The target is a peptidylprolyl isomerase from jawed vertebrates (Gnathostomata).

Target sequence: HLLLLFWISGSTFPKKGQTCVVHYVGSLTDGRKFDSSRDRGKPFKFKIGKQEVIRGWDEGVAQMSVGQRAKLTCTPDFAYGSKGHPGIIPPNATLIFDVELIGLE

Starting nanobody binder, numbered sequentially along the chain: QVQLVETGGGLVQPGGSLRLSCTASGFTFRYYAMNWVRQAPGKGLEWLSGITAISGITSYADSVKGRFTISRDNAKNTLYLQMNSLQPDDTAVYFCARVDNVVFPDGGLSMAYWGQGTQVTVSS

Here is the predicted structure of the unmutated complex.
């Protein structure tokens, strides 16, 4: 289950294999932030559709246009499942990402 | 340069305690989550404990819950692991690791920067 909420729409969308440049803030459903590229001041880059990121990102960011900011709600099957992420994401956690697609390379 | 340096290992008898330190430099420590990981002789890597960057929320592997306590002092750029009730099975090299980009499907890929490790030996 993947839920996207968009703030601004545009017309340029990522194609499979393109490098997406994003800023993001990740939180648990109780509001606890677990990660933030914005705090670090350094955008994150990944190739869309190549399983370099969790499924919720591959599917969710593909639906964003350049310049768009969206909330991605990723249920465990779109995130880290029953295993979680060592020390950070508990098993069976739903994750909420505030993602901004800054550009494509 | 990102650097992580573990100290505080040593030889201890069963039931004893040690406190490990990990001193960080070359990055803004408070903005990164941190993990403790160990590797016993002839074994793979085992995640032990983690602490988040923003709130300092802690988590533990079942094998160490109640015995180990992770903490951080952001003013000193230092991560700690207090280890109590040590047993021979806790003998390992202990590493601290910086956690980046909690979006990779394999959590091991989020731990690109590691210290050199400190040896903990629990034996009578």
């Amino acid at each position: 289950h993947l839920l996207l909420l968009f703030w601004i729409s545009g017309s340029t969308f990522p194609k499979k294999g393109q490098t997406c440049v994003v800023h993001y803030v990740g939180s648990l459903t109780d509001g606890r932030k677990f990660d933030s590229s914005r705090d670090r001041g350094k955008p994150f880059k990944f190739k869309i559709g190549k399983q370099e990121v969790i499924r919720g990102w591959d599917e969710g960011v593909a639906q964003m246009s350049v310049g768009q900011r969206a909330k991605l709600t990723c249920t465990p099957d779109f995130a880290y499942g029953s295993k979680g992420h060592p020390g950070i994401i508990p098993p069976n956690a739903t994750l909420i990402f505030d993602v901004e697609l800054i550009g494509l390379e | 340069q990102v650097q992580l340096v573990e100290t505080g290992g040593g030889l201890v008898q069963p039931g004893g305690s040690l406190r490990l330190s990990c001193t960080a430099s070359g990055f803004t420590f408070r903005y990164y989550a941190m993990n403790w990981v160990r590797q016993a002789p002839g074994k793979g890597l085992e995640w032990l404990s983690g602490i988040t960057a923003i709130s300092g929320i802690t988590s533990y592997a079942d094998s160490v819950k109640g015995r180990f306590t992770i903490s951080r002092d952001n003013a000193k750029n230092t991560l700690y692991l207090q280890m109590n009730s040590l047993q021979p099975d806790d003998t390992a090299v202990y590493f601290c690791a910086r956690v980046d980009n909690v979006v990779f499907p394999d959590g091991g890929l989020s731990m690109a920067y590691w210290g050199q490790g400190t040896q903990v030996t629990v034996s009578s």

All structures and outcomes here are computed predictions; none was measured.

What does N35I+G50R do to the starting binder?

Result: Predicted affinity falls. The binder's Asn35 hydrogen-bonds to the backbone of target Pro86, and its Gly50 grazes target Gly87. Isoleucine cannot make that bond and arginine may crowd the site, but the variant cannot be placed reliably enough to tell.

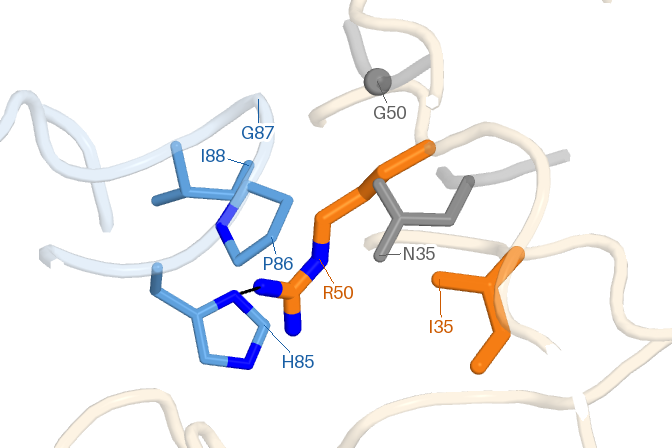
N35I+G50R near target His85, Pro86, Gly87 and Ile88, with old side chains gray, new ones orange and target residues blue. Here and below, any dashes link polar atoms that lie close in one sampled model; the discussion ignores those that don't recur across predictions.

What about F104S+G107V, also on the starting design?

Result: Predicted affinity holds about level, so the starting design stays. In the binder's CDR3 loop, Ser104 keeps the backbone hydrogen bond to target Tyr80 but loses phenylalanine's contact with Phe44. Binder Val107 rests against target His85 and Pro86, which glycine only brushed. Gain and loss may cancel.

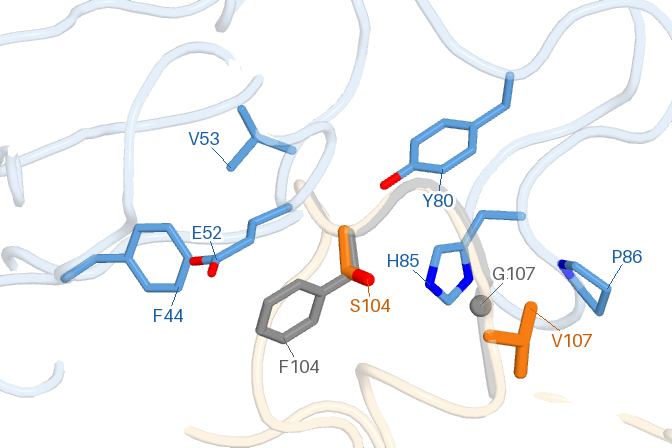
F104S+G107V with target Phe44, Tyr80, His85 and Pro86.

How does Y31F+V99Y fare?

Result: Predicted affinity falls, and the modelled binding position is uncertain. The binder loses the hydroxyl of Tyr31, which lay against target Asp39 and Arg40, and gains a ring where Val99 skimmed target His85 and Ile88. Lost polarity or added bulk could be responsible.

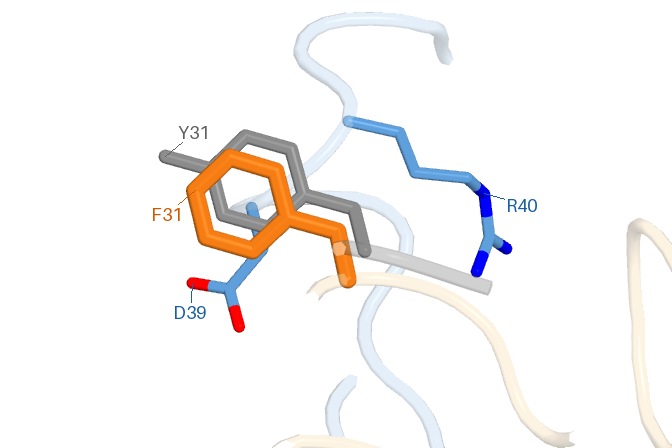
Y31F beside target Asp39 and Arg40.

What happens with I54L+G107S?

Result: There is a fall in predicted affinity. Binder Ile54 only grazed target Lys33 and Asp39, as binder Gly107 did target His85 and Pro86. With no dependable structure for the variant, these light contacts leave the fall unexplained.

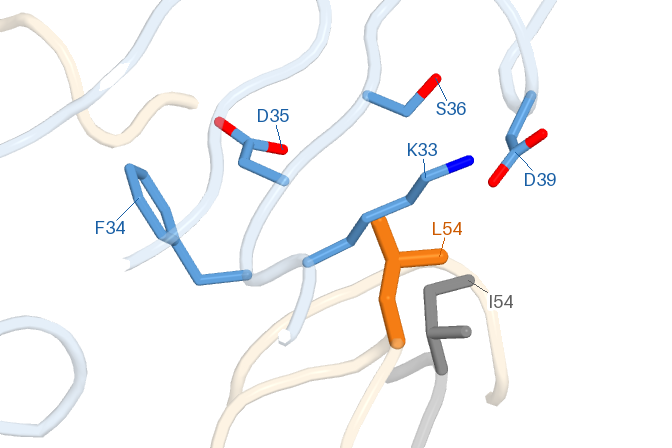
I54L near target Lys33, Phe34, Asp35 and Asp39.

And if the changes are V103D+F104N?

Result: Predicted affinity falls sharply, and no reliable placement emerges. Binder Val103 sat in a pocket of target Tyr24, Phe44, Val53, Trp57 and Phe97, with binder Phe104 also against Phe44. Burying a charged aspartate there is probably costly, though losing the neighbouring ring may contribute.

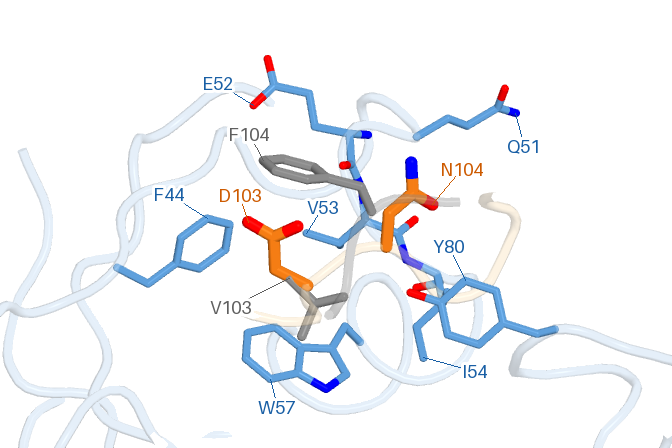
V103D+F104N overlaid on the earlier design's pose, with target Phe44, Val53, Trp57 and Tyr80.

Where does G56D+G107P take the design?

Result: Predicted affinity rises sharply, making this the best design so far. Binder position 56, previously without a steady partner, now lies against target Arg32 and hydrogen-bonds to it through the backbone. Binder Pro107 settles against target His85 and Pro86. Aspartate complements arginine's charge, and proline may stiffen a loop that glycine left flexible, but their contributions cannot be separated. Both carry forward.

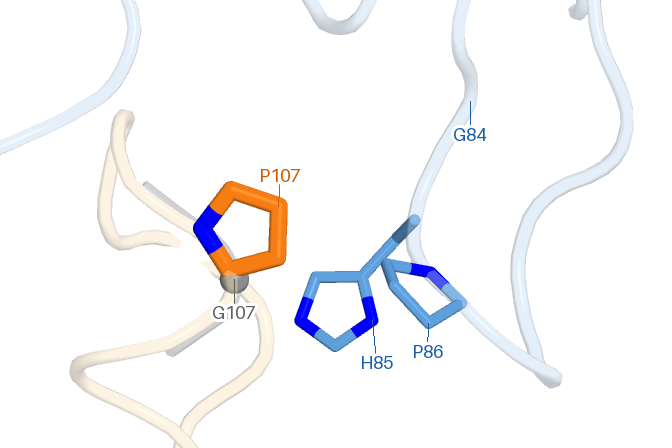
G107P beside target Gly84, His85 and Pro86.

What does V99Q+S110H do on this background?

Result: Predicted affinity falls steeply. Binder Gln99 meets target His85 and Ile88 more fully than valine did, but binder His110 loses serine's hydrogen bond to that histidine. The bond from binder Asn35 to target Pro86 also goes. Larger side chains may disturb the fit along this target loop.

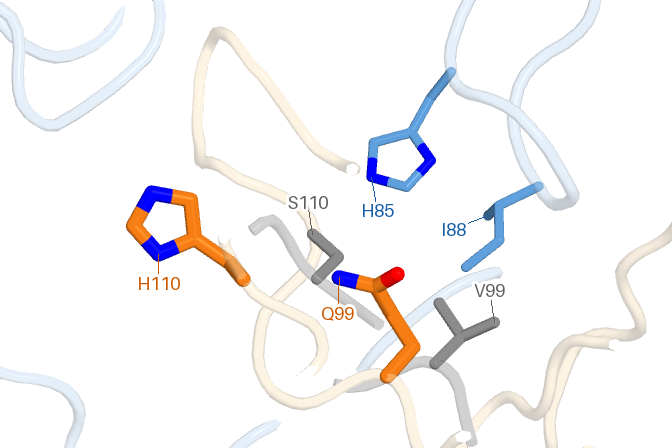
V99Q+S110H with target His85 and Ile88.

How about T52I+P107T?

Result: The fall in predicted affinity is large. Binder Thr52 lay against target Phe34 and Ile88, while isoleucine keeps only Ile88. Binder Thr107 retains proline's partners and adds target Tyr80, yet binder Asp56 lets go of target Arg32. A local gain can accompany losses elsewhere.

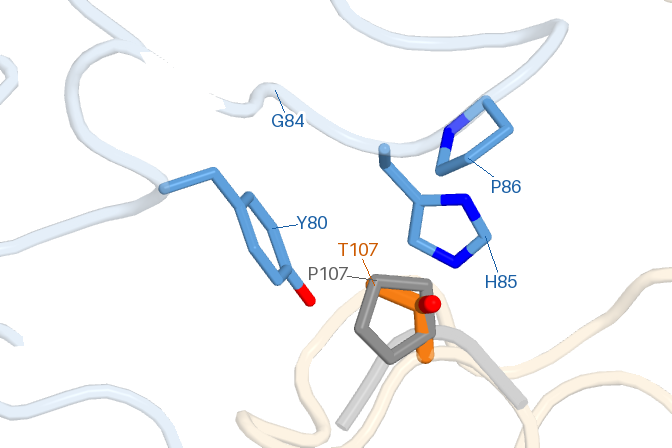
P107T with target Tyr80, His85 and Pro86.

Which way does Y31I+S110Y move the prediction?

Result: Predicted affinity falls a long way. Binder Ile31 still meets target Asp39 and Arg40, and binder Tyr110 keeps the hydrogen bond to target His85 while adding packing. These contacts do not explain the fall, although binder Val103 loses its backbone bond to target Tyr80.

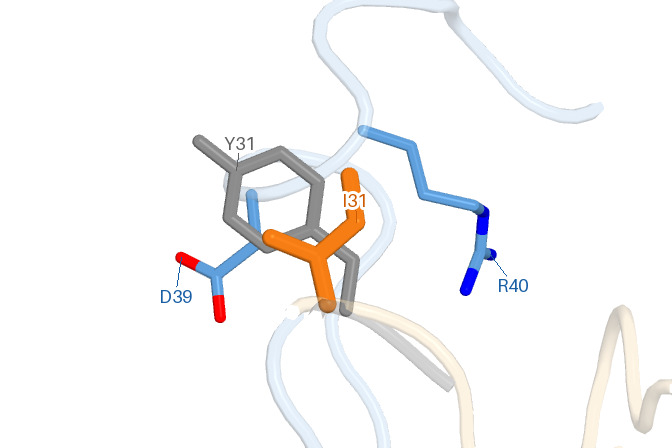
Y31I beside target Asp39 and Arg40.

What comes of G50E+P107N?

Result: Predicted affinity falls sharply, with no trustworthy model of the complex. Glutamate adds bulk and charge where binder Gly50 approached target Gly87, and asparagine replaces the ring resting on target His85 and Pro86. Crowding, a looser loop or both could be at work.

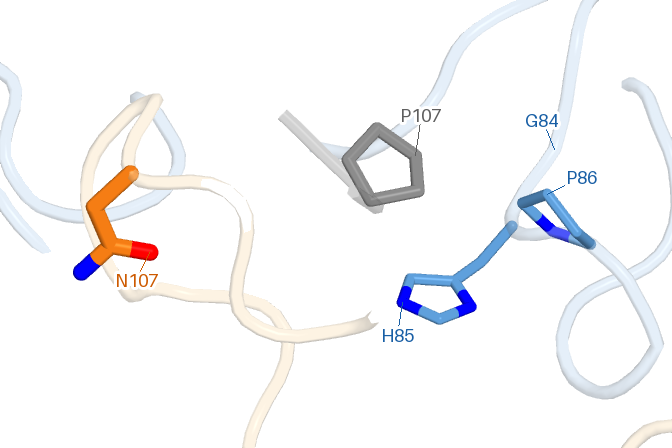
P107N overlaid on the earlier design's pose, with target Gly84, His85 and Pro86.

What follows from Y31Q+I57Q?

Result: A large fall in predicted affinity follows. Binder Tyr31 leaned on target Asp39 and Arg40, whereas glutamine scarcely reaches Asp39. Binder Ile57 lay against target Leu28 and Arg32, whereas glutamine makes only glancing contacts. Flexible, polar side chains seem to cover these surfaces poorly.

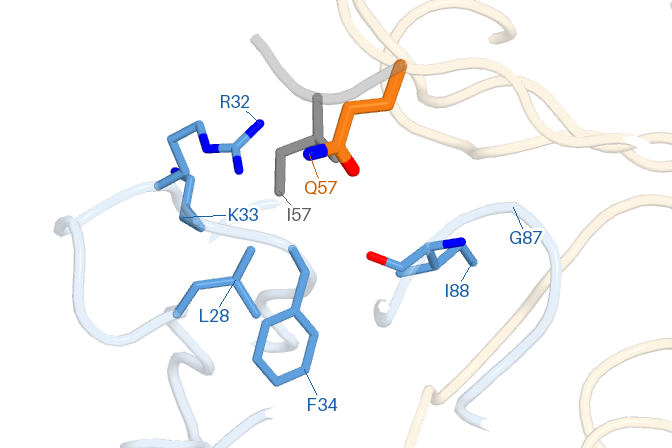
I57Q among target Leu28, Arg32, Gly87 and Ile88.

How does the design respond to S55G+D100E?

Result: Predicted affinity rises, and both changes join the best design so far. Binder position 55 has no steady target contact before or after, and its Glu100 only just reaches target Asp35 and Arg40. The benefit may be indirect: binder Asn101 gains hydrogen bonds to those same residues, while losing its bond to target Tyr24.

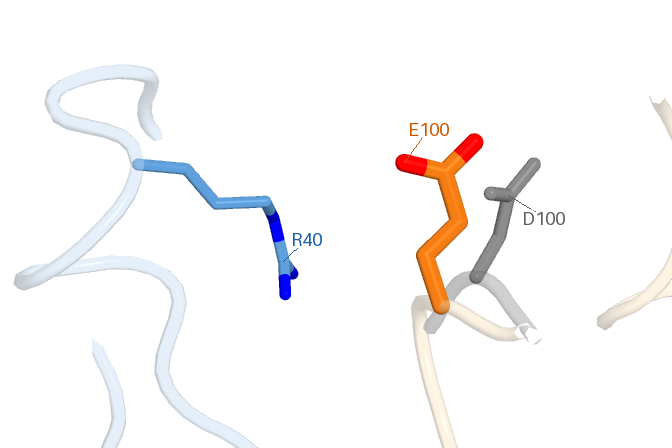
D100E beside target Arg40.

What is the effect of T52Y+N101I?

Result: Predicted affinity falls heavily. Binder Tyr52 turns threonine's faint contacts with target Lys33, Phe34 and Ile88 into close ones and bonds to the Ile88 backbone. Binder Ile101 keeps target Phe44 but forfeits the hydrogen bonds to Asp35 and Arg40. That polar loss may outweigh the new packing.

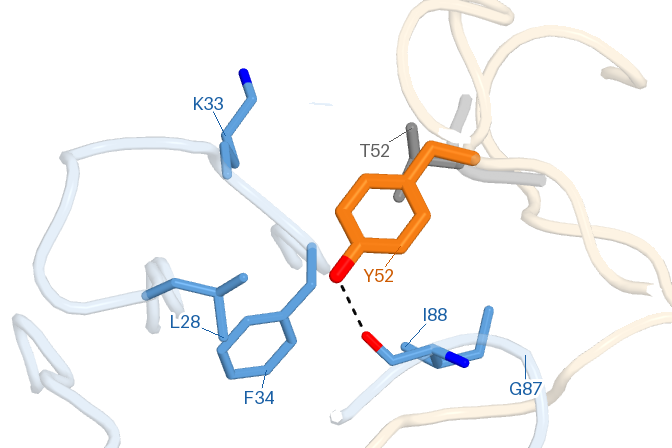
T52Y among target Lys33, Phe34 and Ile88.

What does P105R do alone?

Result: Predicted affinity rises, and Arg105 is carried into the best design so far. The binder's proline rested on target Glu52 and Val53. Arginine lies along target Gln51 and Val53, bonds to the Val53 backbone and forms a backbone-to-backbone hydrogen bond with Glu52. Proline lacks a backbone NH, so restoring that donor plausibly helps, alongside the longer side chain.

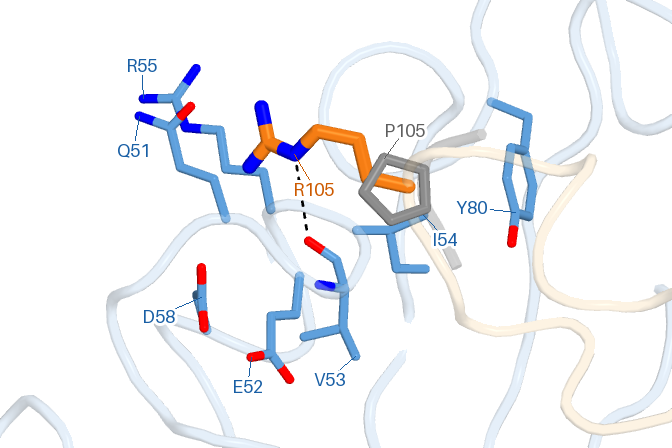
P105R with target Gln51, Glu52 and Val53.

How does D56E+V103F compare?

Result: It brings a steep fall in predicted affinity. Binder Phe103 keeps valine's backbone bonds and touches more of the pocket, but binder Glu56 largely loses target Arg32, and binder Asn35 loses its bond to target Pro86. The ring may shift the binder's seating, or glutamate may be too long.

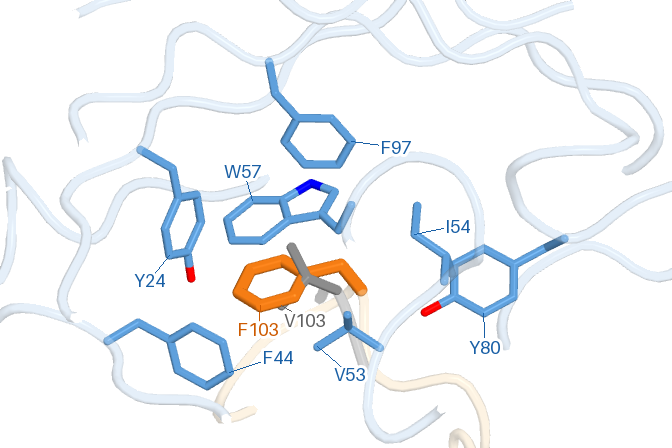
V103F among target Tyr24, Phe44, Val53, Ile54, Trp57 and Phe97.

What if the changes are I57V+E100D?

Result: Predicted affinity falls. The binder's shorter Val57 keeps target Arg32 but no longer reaches Leu28. Binder Asp100 gains a backbone bond to target Arg40, while its neighbour Asn101 loses its bonds to target Asp35 and Arg40. Side-chain length may matter at either position.

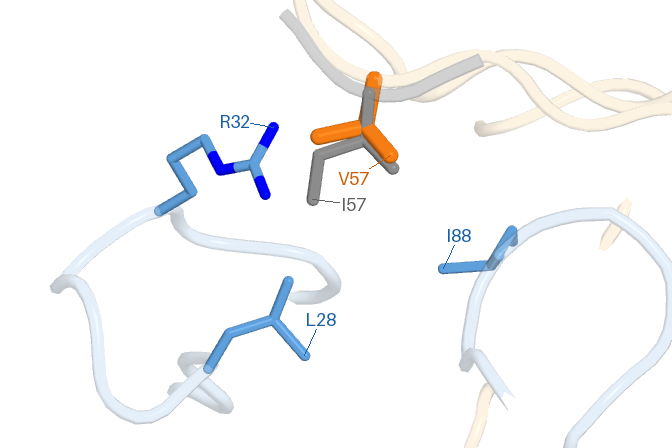
I57V near target Leu28, Arg32 and Ile88.

Where does N101I+P107V lead?

Result: Predicted affinity falls greatly. Binder Ile101 again keeps target Phe44 without bonding to Asp35 or Arg40, while binder Val107 adds target Tyr80 to proline's contacts. Both variants containing N101I fall far, suggesting that asparagine's polarity matters, though neither isolates it.

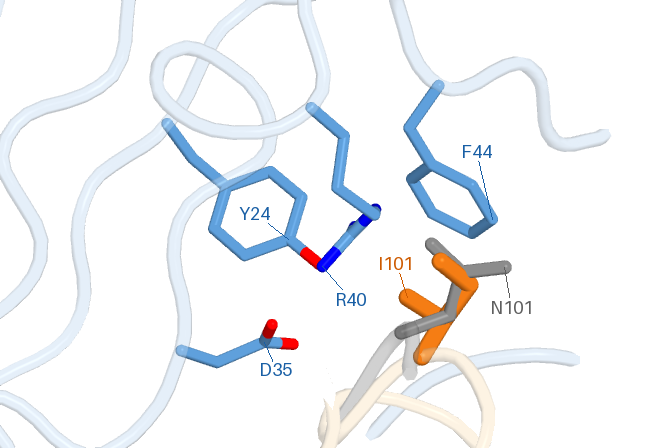
N101I with target Tyr24, Asp35, Arg40 and Phe44.

What should we expect from D56A+I57Y?

Result: Here predicted affinity falls. Binder Ala56 loses aspartate's charge, its backbone bond to target Arg32 and most of that contact. Binder Tyr57 keeps target Arg32 and trades Leu28 for Ile88 and Pro90, which apparently does not compensate.

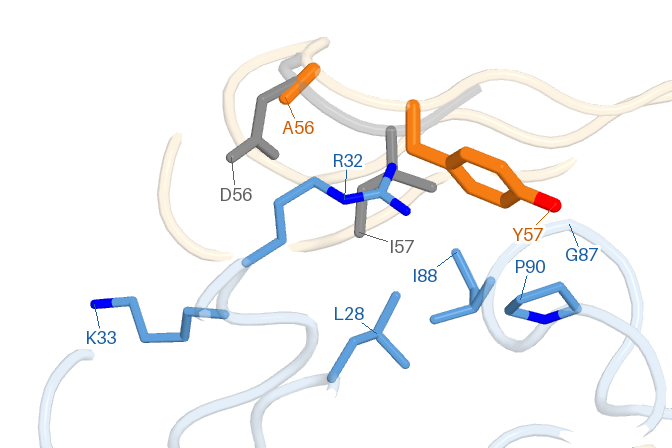
D56A+I57Y with target Leu28, Arg32, Ile88 and Pro90.

How does R105A+P107L turn out?

Result: Predicted affinity falls. Binder Ala105 keeps the backbone bond to target Glu52 but loses arginine's contact with Gln51 and its bond to Val53. Binder Leu107 adds target Tyr80 to His85 and Pro86. Arginine's reach, proline's rigidity or both may be missed.

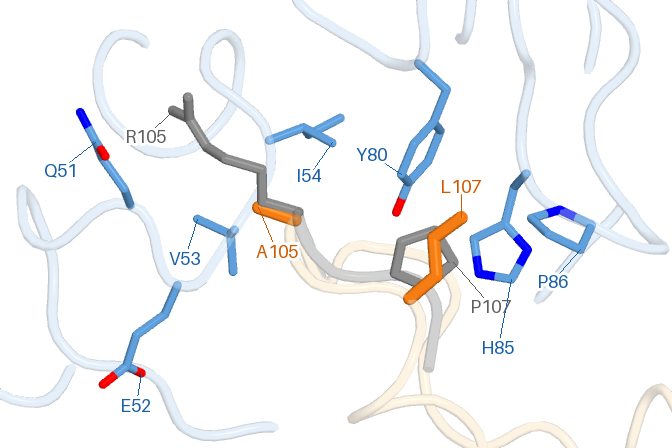
R105A+P107L with target Gln51, Glu52, Val53, Tyr80, His85 and Pro86.

The best design overall carries S55G+G56D+D100E+P105R+G107P. Its predicted affinity is far above that of the start, and its interface is modelled with confidence.

Final sequence: QVQLVETGGGLVQPGGSLRLSCTASGFTFRYYAMNWVRQAPGKGLEWLSGITAIGDITSYADSVKGRFTISRDNAKNTLYLQMNSLQPDDTAVYFCARVENVVFRDPGLSMAYWGQGTQVTVSS

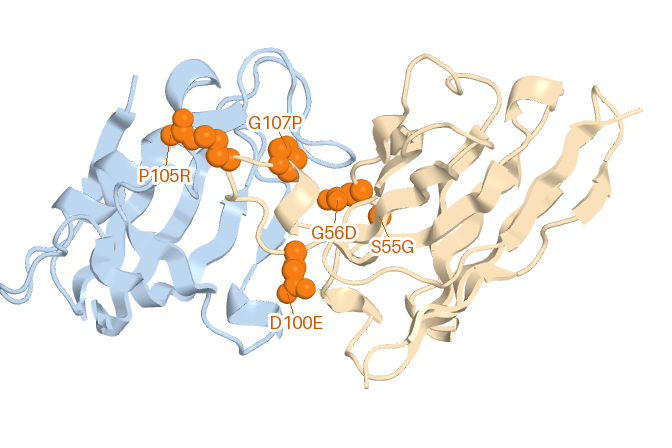
The final complex, with the target pale blue, the binder pale orange and side chains that differ from the start as orange spheres.

So what does this target want from a binder? The predictions favor a hydrophobic CDR3 tip held by backbone hydrogen bonds: binder Val102 against target Phe34 and Ile89, compact Val103 in the aromatic pocket, and binder Phe104 against target Phe44, although that ring appears less essential. On either side they favor hydrogen-bonding residues, with binder Asn101 facing target Asp35 and Arg40, possibly helped by binder Glu100, and binder Arg105 along target Gln51 to Val53. Only P105R was tested alone, so the other preferences rest on paired changes and modelled contacts.

Along the target's His85 to Ile88 loop, the predictions favor the binder's rigid Pro107, small Gly50 and hydrogen-bonding Asn35, Ser59 and Ser110, with Trp47 providing packing. They also favor acidic Asp56 and hydrophobic Ile57 on the binder near target Arg32 and Leu28, and binder Tyr31 against target Asp39 and Arg40.

They disfavor binder variants with charge or a large ring at 103, a hydrophobic replacement at 101, bulk at 50, 52, 99 or 110, or the loss of Asp56 or Pro107. Added contacts often accompany a fall in predicted affinity when existing hydrogen bonds are lost, so each change is best judged across the whole interface.